Designing a minibinder against a CARD domain

A glutamine in a loop, just after a pair of isoleucines, is the landmark of this binding site. The target is a CARD domain-containing protein from Ovalentaria, and the binder is a helical miniprotein of 77 residues. All structures and binding effects described here are predicted; none is measured.

Target sequence: DIAVIFPSGQKHFVDAHEAELIQRVSNIEPILDELKGKIIQQEAYDKIRAQQTPQEKMRALYNGPLKAGDAAKEAFYQSLKKHEPMLIEDLS

Starting binder: SQLEQQEKFAEFYAEAAREHVRELEEEPSEETADDIAGLIDYLSEEAREVKSPRARRKLRSAVRLLKKALREYRAAN

Backbone model:
């Protein structure tokens, strides 16, 4: 598929950079805290928090909550911009 | 309340399920099918854990819709 960011059915920034985000995001906990009660309910939050490494936490996000589509991905992206601004700037 | 949050959570994901099904039907792709498979797993687990019967029914209905769409896609591809 050819992805154009932001129209329905198109590749979002967080999907376009999935591998690098999984590899480079280390401080995932504040991001999870912001997403709780929005796109992640308590049970999913607990399971993600329990993963052993930031990489495993990130993979759990991509394999679950982010499958909900662009609204979930946009919430995650805005939280990434807040908590990992230099990483997001570098990838933009 | 917890039950209200679960019901809003379920409604959010029921809408997401309908959007994914529409996307798969309008522009079939393995990428969308993989997203649907992941969503099935996630929502099935969440349906087992919510306490609200209304939320649980809505999540299970969403899972059935996603599974139907995935089966139809795989039968055609």

Target residues are always identified as such, and all others belong to the binder. In the starting model, Phe9 and Glu46 meet the landmark, target Gln41. The binder's first helix also lies against target Ile39 and Ala68, while its second forms salt bridges with target Lys47 and Lys67. Each mutant is made from and compared with the reference, the best design so far.

1. Would ordering F9R/E49D/V50L give a better binder? Prediction: no, a worse one. In the reference, Phe9 of the first helix rests on target Gln41, Glu49 of the second pairs with target Lys47, and loop residue Val50 grazes target Gln41. The mutant has no reliable docking position. Trading the ring for a charge or shortening the acid could be responsible, but the replacements cannot be separated. The reference stays.

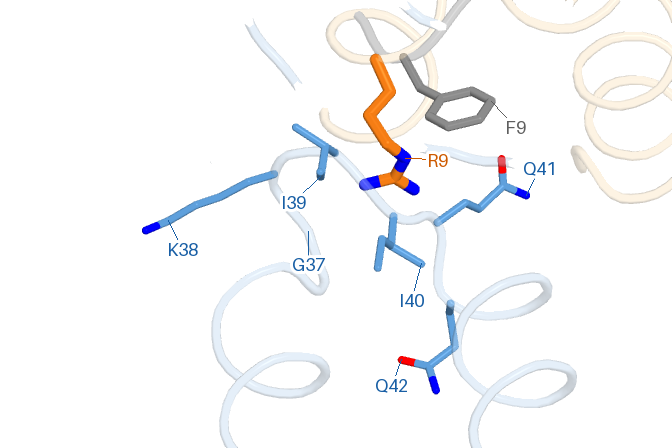
F9R beside the target stretch from Gly37 to Gln42, with the old side chain in gray, the new in orange and target residues in blue. Throughout, dashed lines are the polar contacts of just the one model drawn; the text goes by what most predictions agree on, which may be fewer bonds.

2. Is F9K/E23G/E45L tolerated without loss of affinity? Prediction: no, affinity is lost. Position 9 again becomes long and positive, while leucine removes the charge that pairs Glu45, in the second helix, with target Lys47. Glu23 has no steady contact, but glycine may loosen the first helix. With no dependable model of the complex, the cause remains open, and the mutant is dropped.

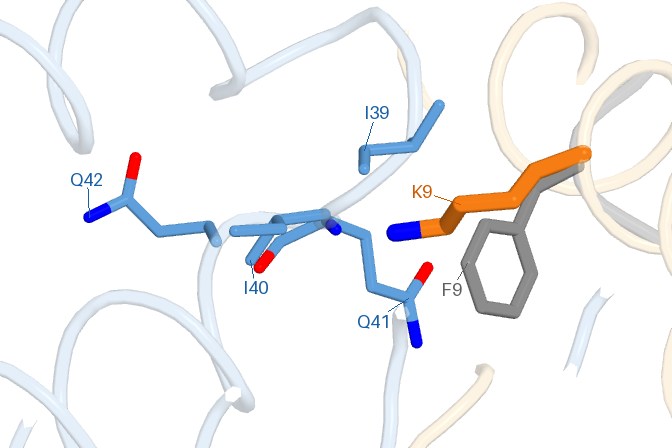
F9K, overlaid on the reference pose, near target Ile39, Ile40, Gln41 and Gln42.

3. Could F9A/E23N/S29D weaken the interaction? Prediction: unlikely; it should stay similar. Alanine removes the ring that touches target Gln41, while Glu23 and loop residue Ser29 have no regular partners to lose. The mutant's placement is uncertain, so this only hints that the ring contributes little. The reference is kept.

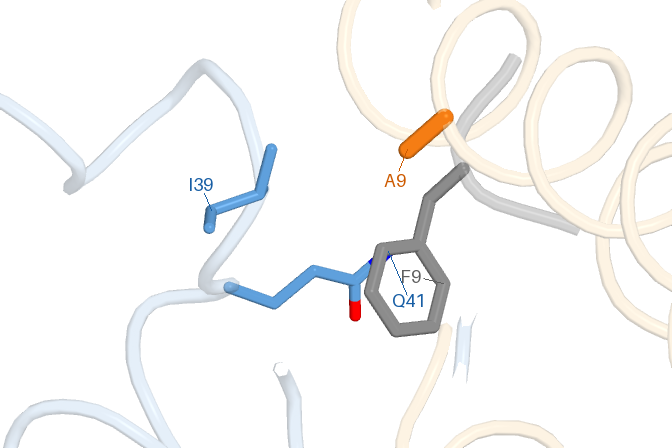
F9A with target Ile39 and Gln41.

4. Would ordering K8R improve on the reference? Prediction: no, it gives an equivalent binder. Neither lysine nor arginine at this first-helix position holds a steady contact with the target. Exchanging two positive side chains that have no partner plausibly changes little, and Lys8 stays.

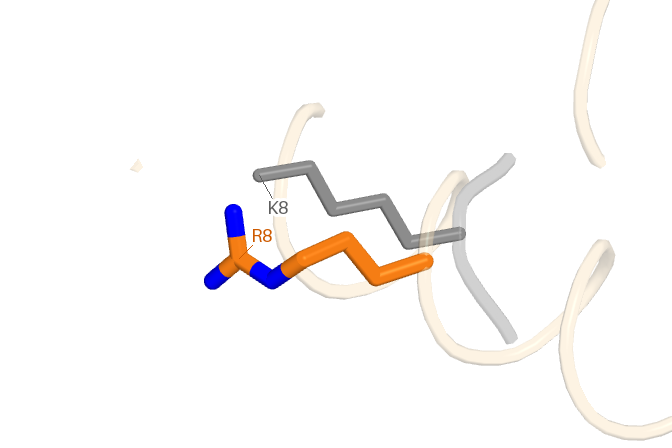
K8R, with no target residue close enough to be drawn.

5. Is F9V tolerated without loss of affinity? Prediction: yes, and affinity improves greatly. Phenylalanine touches only target Gln41, whereas valine nestles against target Gly37, Lys38, Ile39 and Gln41. Gln6 gains a backbone hydrogen bond with target Gln41 and Leu39 reaches target Ala68, although Tyr13 loses its bond to the backbone of target Pro65. A compact, branched hydrophobe probably lets the helix settle against the loop while filling space that alanine would leave empty. This mutant becomes the reference.

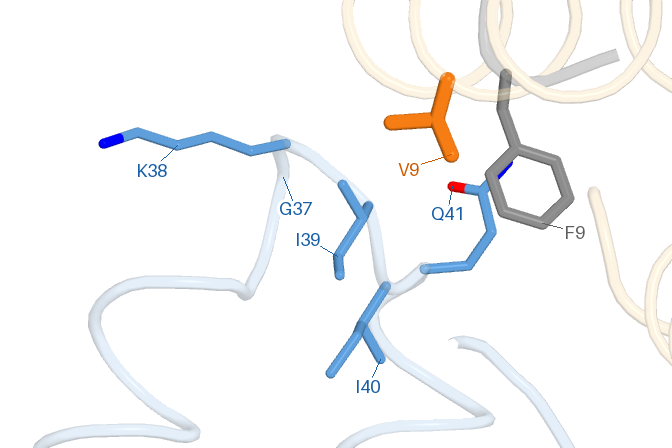
F9V against target Gly37, Lys38, Ile39, Ile40 and Gln41.

6. Could A16Y weaken the interaction? Prediction: yes, severely. Ala16, in the first helix, sits directly against target Ala68, and with tyrosine no convincing complex forms in the model. Two facing alanines allow helices to approach closely, so a large ring probably has nowhere to go. Ala16 is retained.

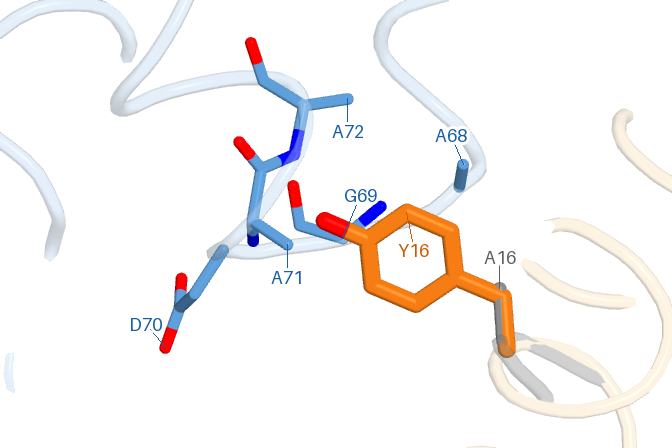
A16Y, superimposed on the reference pose, beside the target stretch from Ala68 to Ala72.

7. Would ordering Q5E give a better binder? Prediction: yes, a better one. Gln5, early in the first helix, touches only target Gly37. Glutamate keeps that contact, forms a salt bridge with target Lys36, lies against target Gln41 and hydrogen-bonds to the backbone of target Gln42. Nearby, Gln2 reaches target Gln42 and Val9 reaches target Ile40, while Glu49 is no longer close to the like charge of target Glu43. The two side chains are nearly the same size, so the new charge is the likely advantage. Q5E joins F9V in the reference.

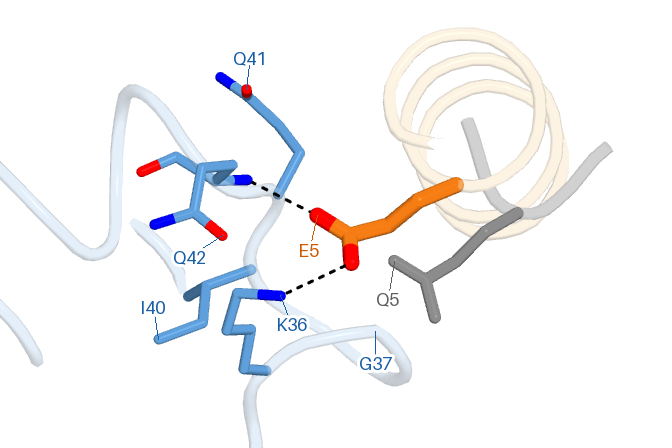
Q5E among target Lys36, Gly37, Ile40, Gln41 and Gln42.

8. Is L39F tolerated without loss of affinity? Prediction: yes, with affinity about unchanged. From the second helix, leucine leans on target Lys67, and the broader phenylalanine covers target Ala68 too. His20 gains a hydrogen bond to that alanine's backbone, but Glu5 and Gln6 lose theirs to target Gln42 and Gln41, respectively. Gains and losses may cancel, and the reference stands.

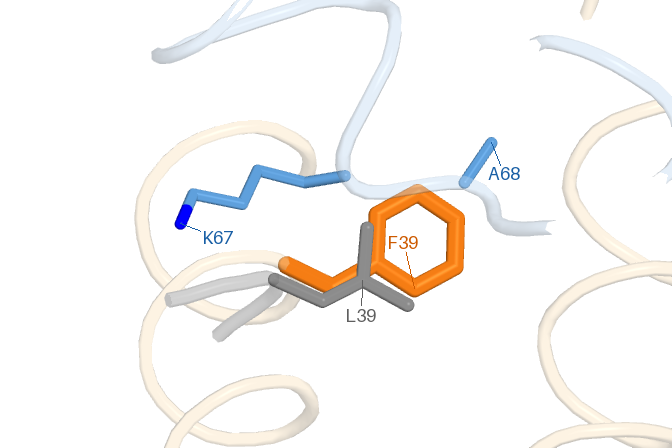
L39F next to target Lys67 and Ala68.

9. Could Q6E/F12A/E27N weaken the interaction? Prediction: yes, by a large margin. In the first helix, Gln6 hydrogen-bonds to target Gln41, and Phe12 spans target Ile39, Ala68, Ala71 and Ala72. Loop residue Glu27 only brushes target Ser8. The mutant cannot be placed with confidence and is discarded. Stripping the ring from that nonpolar patch is the likeliest cause, though it is not tested alone.

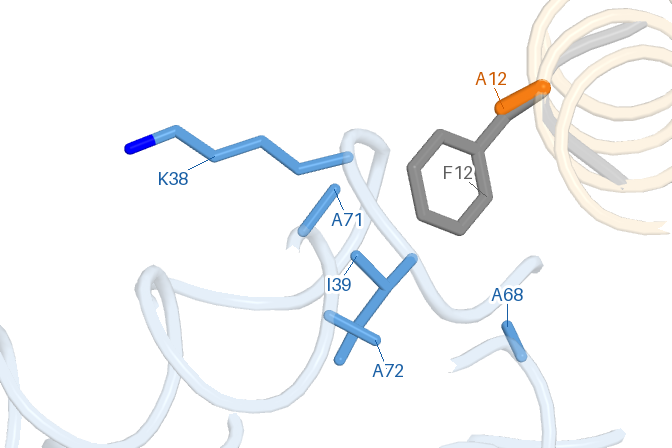
F12A, laid onto the reference pose, with target Lys38, Ile39, Ala68, Ala71 and Ala72.

10. Would ordering E5Q/A16W/Y42L improve on the reference? Prediction: no, it gives a far worse binder. The replacements remove the charge facing target Lys36, put a bulky ring opposite target Ala68, and take away the second-helix tyrosine that rests on target Gly64 and Pro65. No trustworthy pose emerges. The first two echo the results for Q5E and A16Y, so the effect of Leu42 is unknown. None is kept.

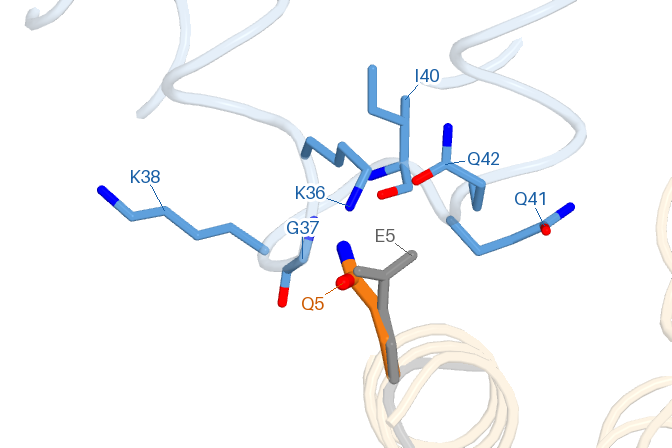
E5Q, overlaid on the reference pose, near target Lys36, Gly37, Lys38, Ile40, Gln41 and Gln42.

11. Is Q6E/K8R/L39F tolerated without loss of affinity? Prediction: yes, and affinity even improves. Lys8 barely reaches target Gly37, but arginine, with its broad hydrogen-donating tip, bonds to that residue's backbone. Phe39 again covers target Lys67 and Ala68, and His20 gains a bond to the latter's backbone. In exchange, Glu6 only skims target Gln41, to which Gln6 is hydrogen-bonded, and Phe12 slips off target Ala68. K8R and L39F are each neutral alone, K8R on the starting design, so the gain may come from Q6E or from the combination. All three enter the reference.

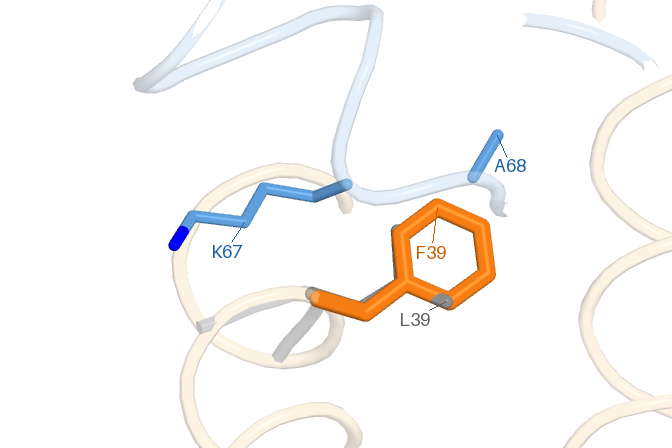
L39F with target Lys67 and Ala68.

12. Could E19D/H20F/E49L weaken the interaction? Prediction: unlikely; it should stay similar. Position 19, in the first helix, has no steady contact either way. Phe20 cannot make histidine's hydrogen bonds to the backbone of target Lys67 and Ala68, and instead rests on target Ala68 and Gly69. Leu49 gives up the salt bridge with target Lys47 and touches target Glu43. New contacts from Glu6 and Val9 to the target loop may compensate, but Glu5 and Glu46 also lose hydrogen bonds, so the even result is hard to explain. The reference is unchanged.

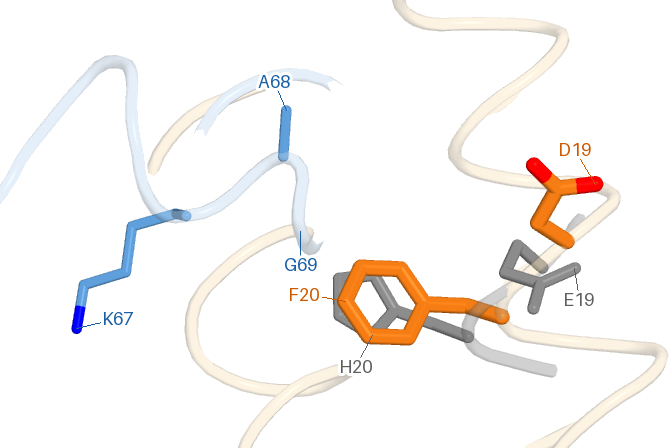
H20F and E19D, with target Lys67, Ala68 and Gly69.

13. Would ordering E7D/E19D/E46Q give a better binder? Prediction: no, an equivalent one. The two shortened acids in the first helix have no lasting target contacts before or after. In the second helix, Gln46 preserves glutamate's hydrogen bond to target Gln41, as an amide readily can. The mutant is not adopted.

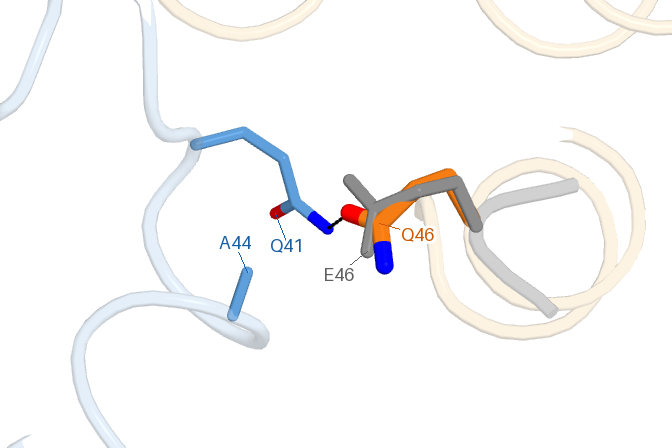
E46Q near target Gln41 and Ala44.

14. Is Q2S/E45D/E49A tolerated without loss of affinity? Prediction: no, affinity falls. Ser2, at the start of the first helix, loses glutamine's contact with target Gln42. Both salt bridges to target Lys47 disappear, since Asp45 apparently falls short and the uncharged Ala49 touches target Glu43 instead. Glu5 also loses its bond to the backbone of target Gln42. Leaving the lysine unpaired is a plausible cause, though not an isolated one. The reference remains.

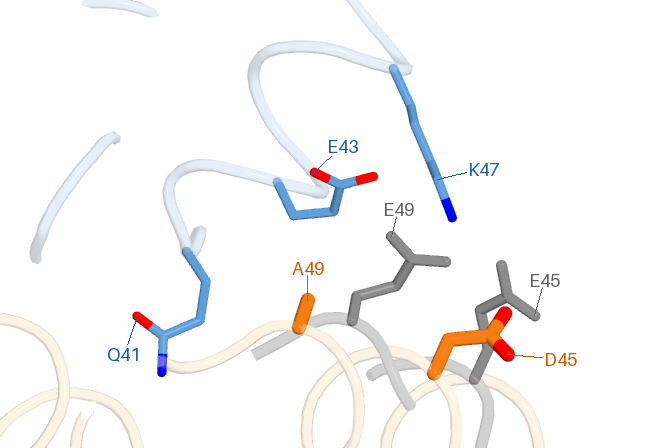
E49A and E45D with target Gln41, Glu43 and Lys47.

15. Could E46Q weaken the interaction? Prediction: unlikely; it should stay much the same. Glutamine packs less against target Gln41 than glutamate does, but maintains the hydrogen bond. With a neutral partner, hydrogen bonding seems to matter more than charge. Glu46 is kept.

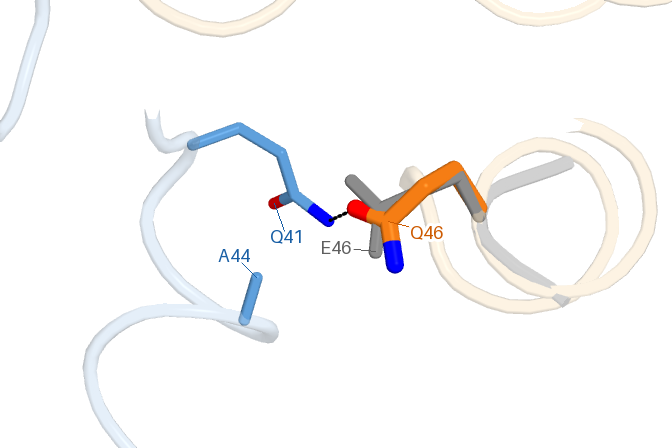
E46Q beside target Gln41 and Ala44.

16. Would ordering A16I/E49Q/V50A improve on the reference? Prediction: no, it gives a much worse binder. Isoleucine adds bulk opposite target Ala68, glutamine removes a charge paired with target Lys47, and alanine trims the valine now resting on target Gln41. The model finds no secure binding arrangement. Crowding at position 16 is the leading suspect, given the tyrosine result, but the others may contribute. The mutant is set aside.

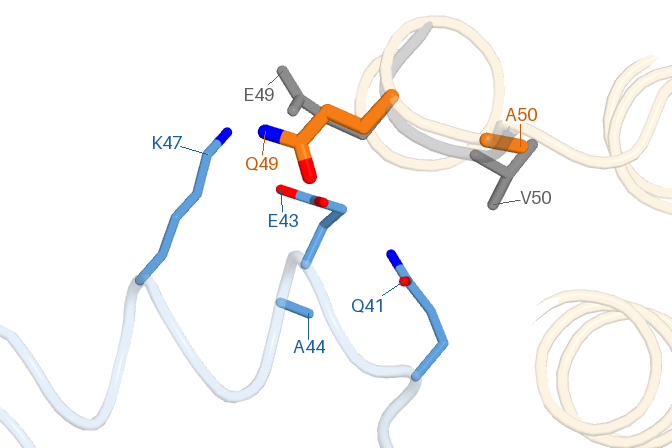
E49Q and V50A, superimposed on the reference pose, with target Gln41, Glu43, Ala44 and Lys47.

17. Is H20F tolerated without loss of affinity? Prediction: no, the loss is large. His20, in the first helix, touches target Ala68 and hydrogen-bonds to the backbone of target Lys67 and Ala68. With phenylalanine, the binder has no credible pose, perhaps because those bonds are gone. Yet the same replacement is tolerated in mutant 12, so its cost appears to depend on context, in a way the contacts do not explain. His20 stays.

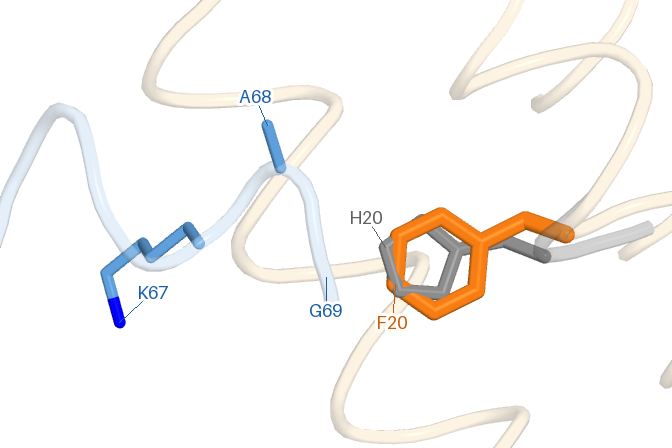
H20F next to target Lys67, Ala68 and Gly69.

18. Could E19D weaken the interaction? Prediction: unlikely; it should stay similar. Aspartate keeps the charge of glutamate, and neither engages the target steadily from this first-helix position. The reference is retained.

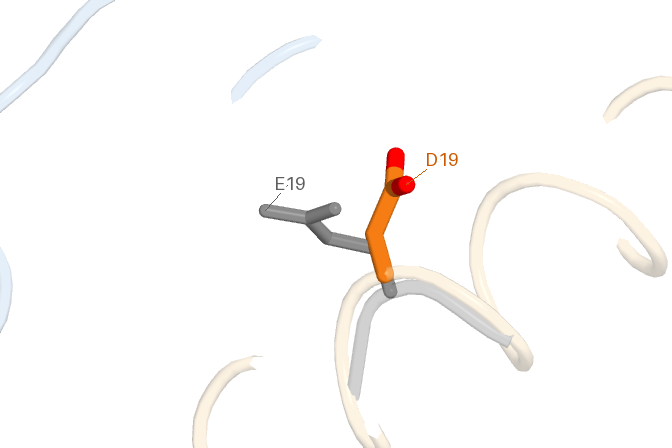
E19D, with no target residue near enough to be shown.

The best design overall is mutant 11, which carries Q5E/Q6E/K8R/V9 in its first helix, the valine coming from F9V, and L39F in its second. It is predicted to bind far better than the starting design, with a confidently modelled interface.

Final binder: SQLEEEERVAEFYAEAAREHVRELEEEPSEETADDIAGFIDYLSEEAREVKSPRARRKLRSAVRLLKKALREYRAAN

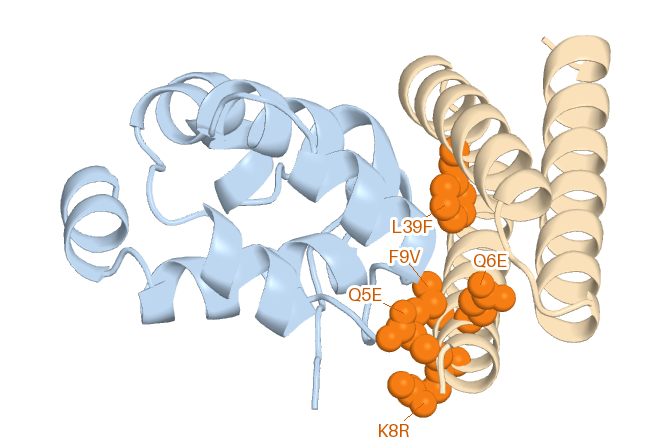
The whole final complex, with the target in pale blue, the binder in pale orange and the side chains that differ from the start as orange spheres.

Along the target loop from Lys36 to Gln41, the predictions favor a compact, branched hydrophobe at binder position 9 and an acid at position 5 to meet target Lys36. These are the two gains traced to single replacements. Glu6, Arg8 and Phe39 are favored as a set. Against the nonpolar patch of target Ile39, Ala68, Ala71 and Ala72, the models support keeping the ring of Phe12 and the small Ala16, with His20 bonding to the neighboring target backbone. In the second helix, they favor glutamates at positions 45 and 49 for target Lys47, while either glutamate or glutamine at position 46 serves target Gln41.

The predictions argue most clearly against bulk at position 16 and against replacing His20 with phenylalanine on its own. Less certainly, because other replacements accompany them, they disfavor a long positive side chain at position 9, loss of the ring at position 12, and loss of both salt bridges to target Lys47.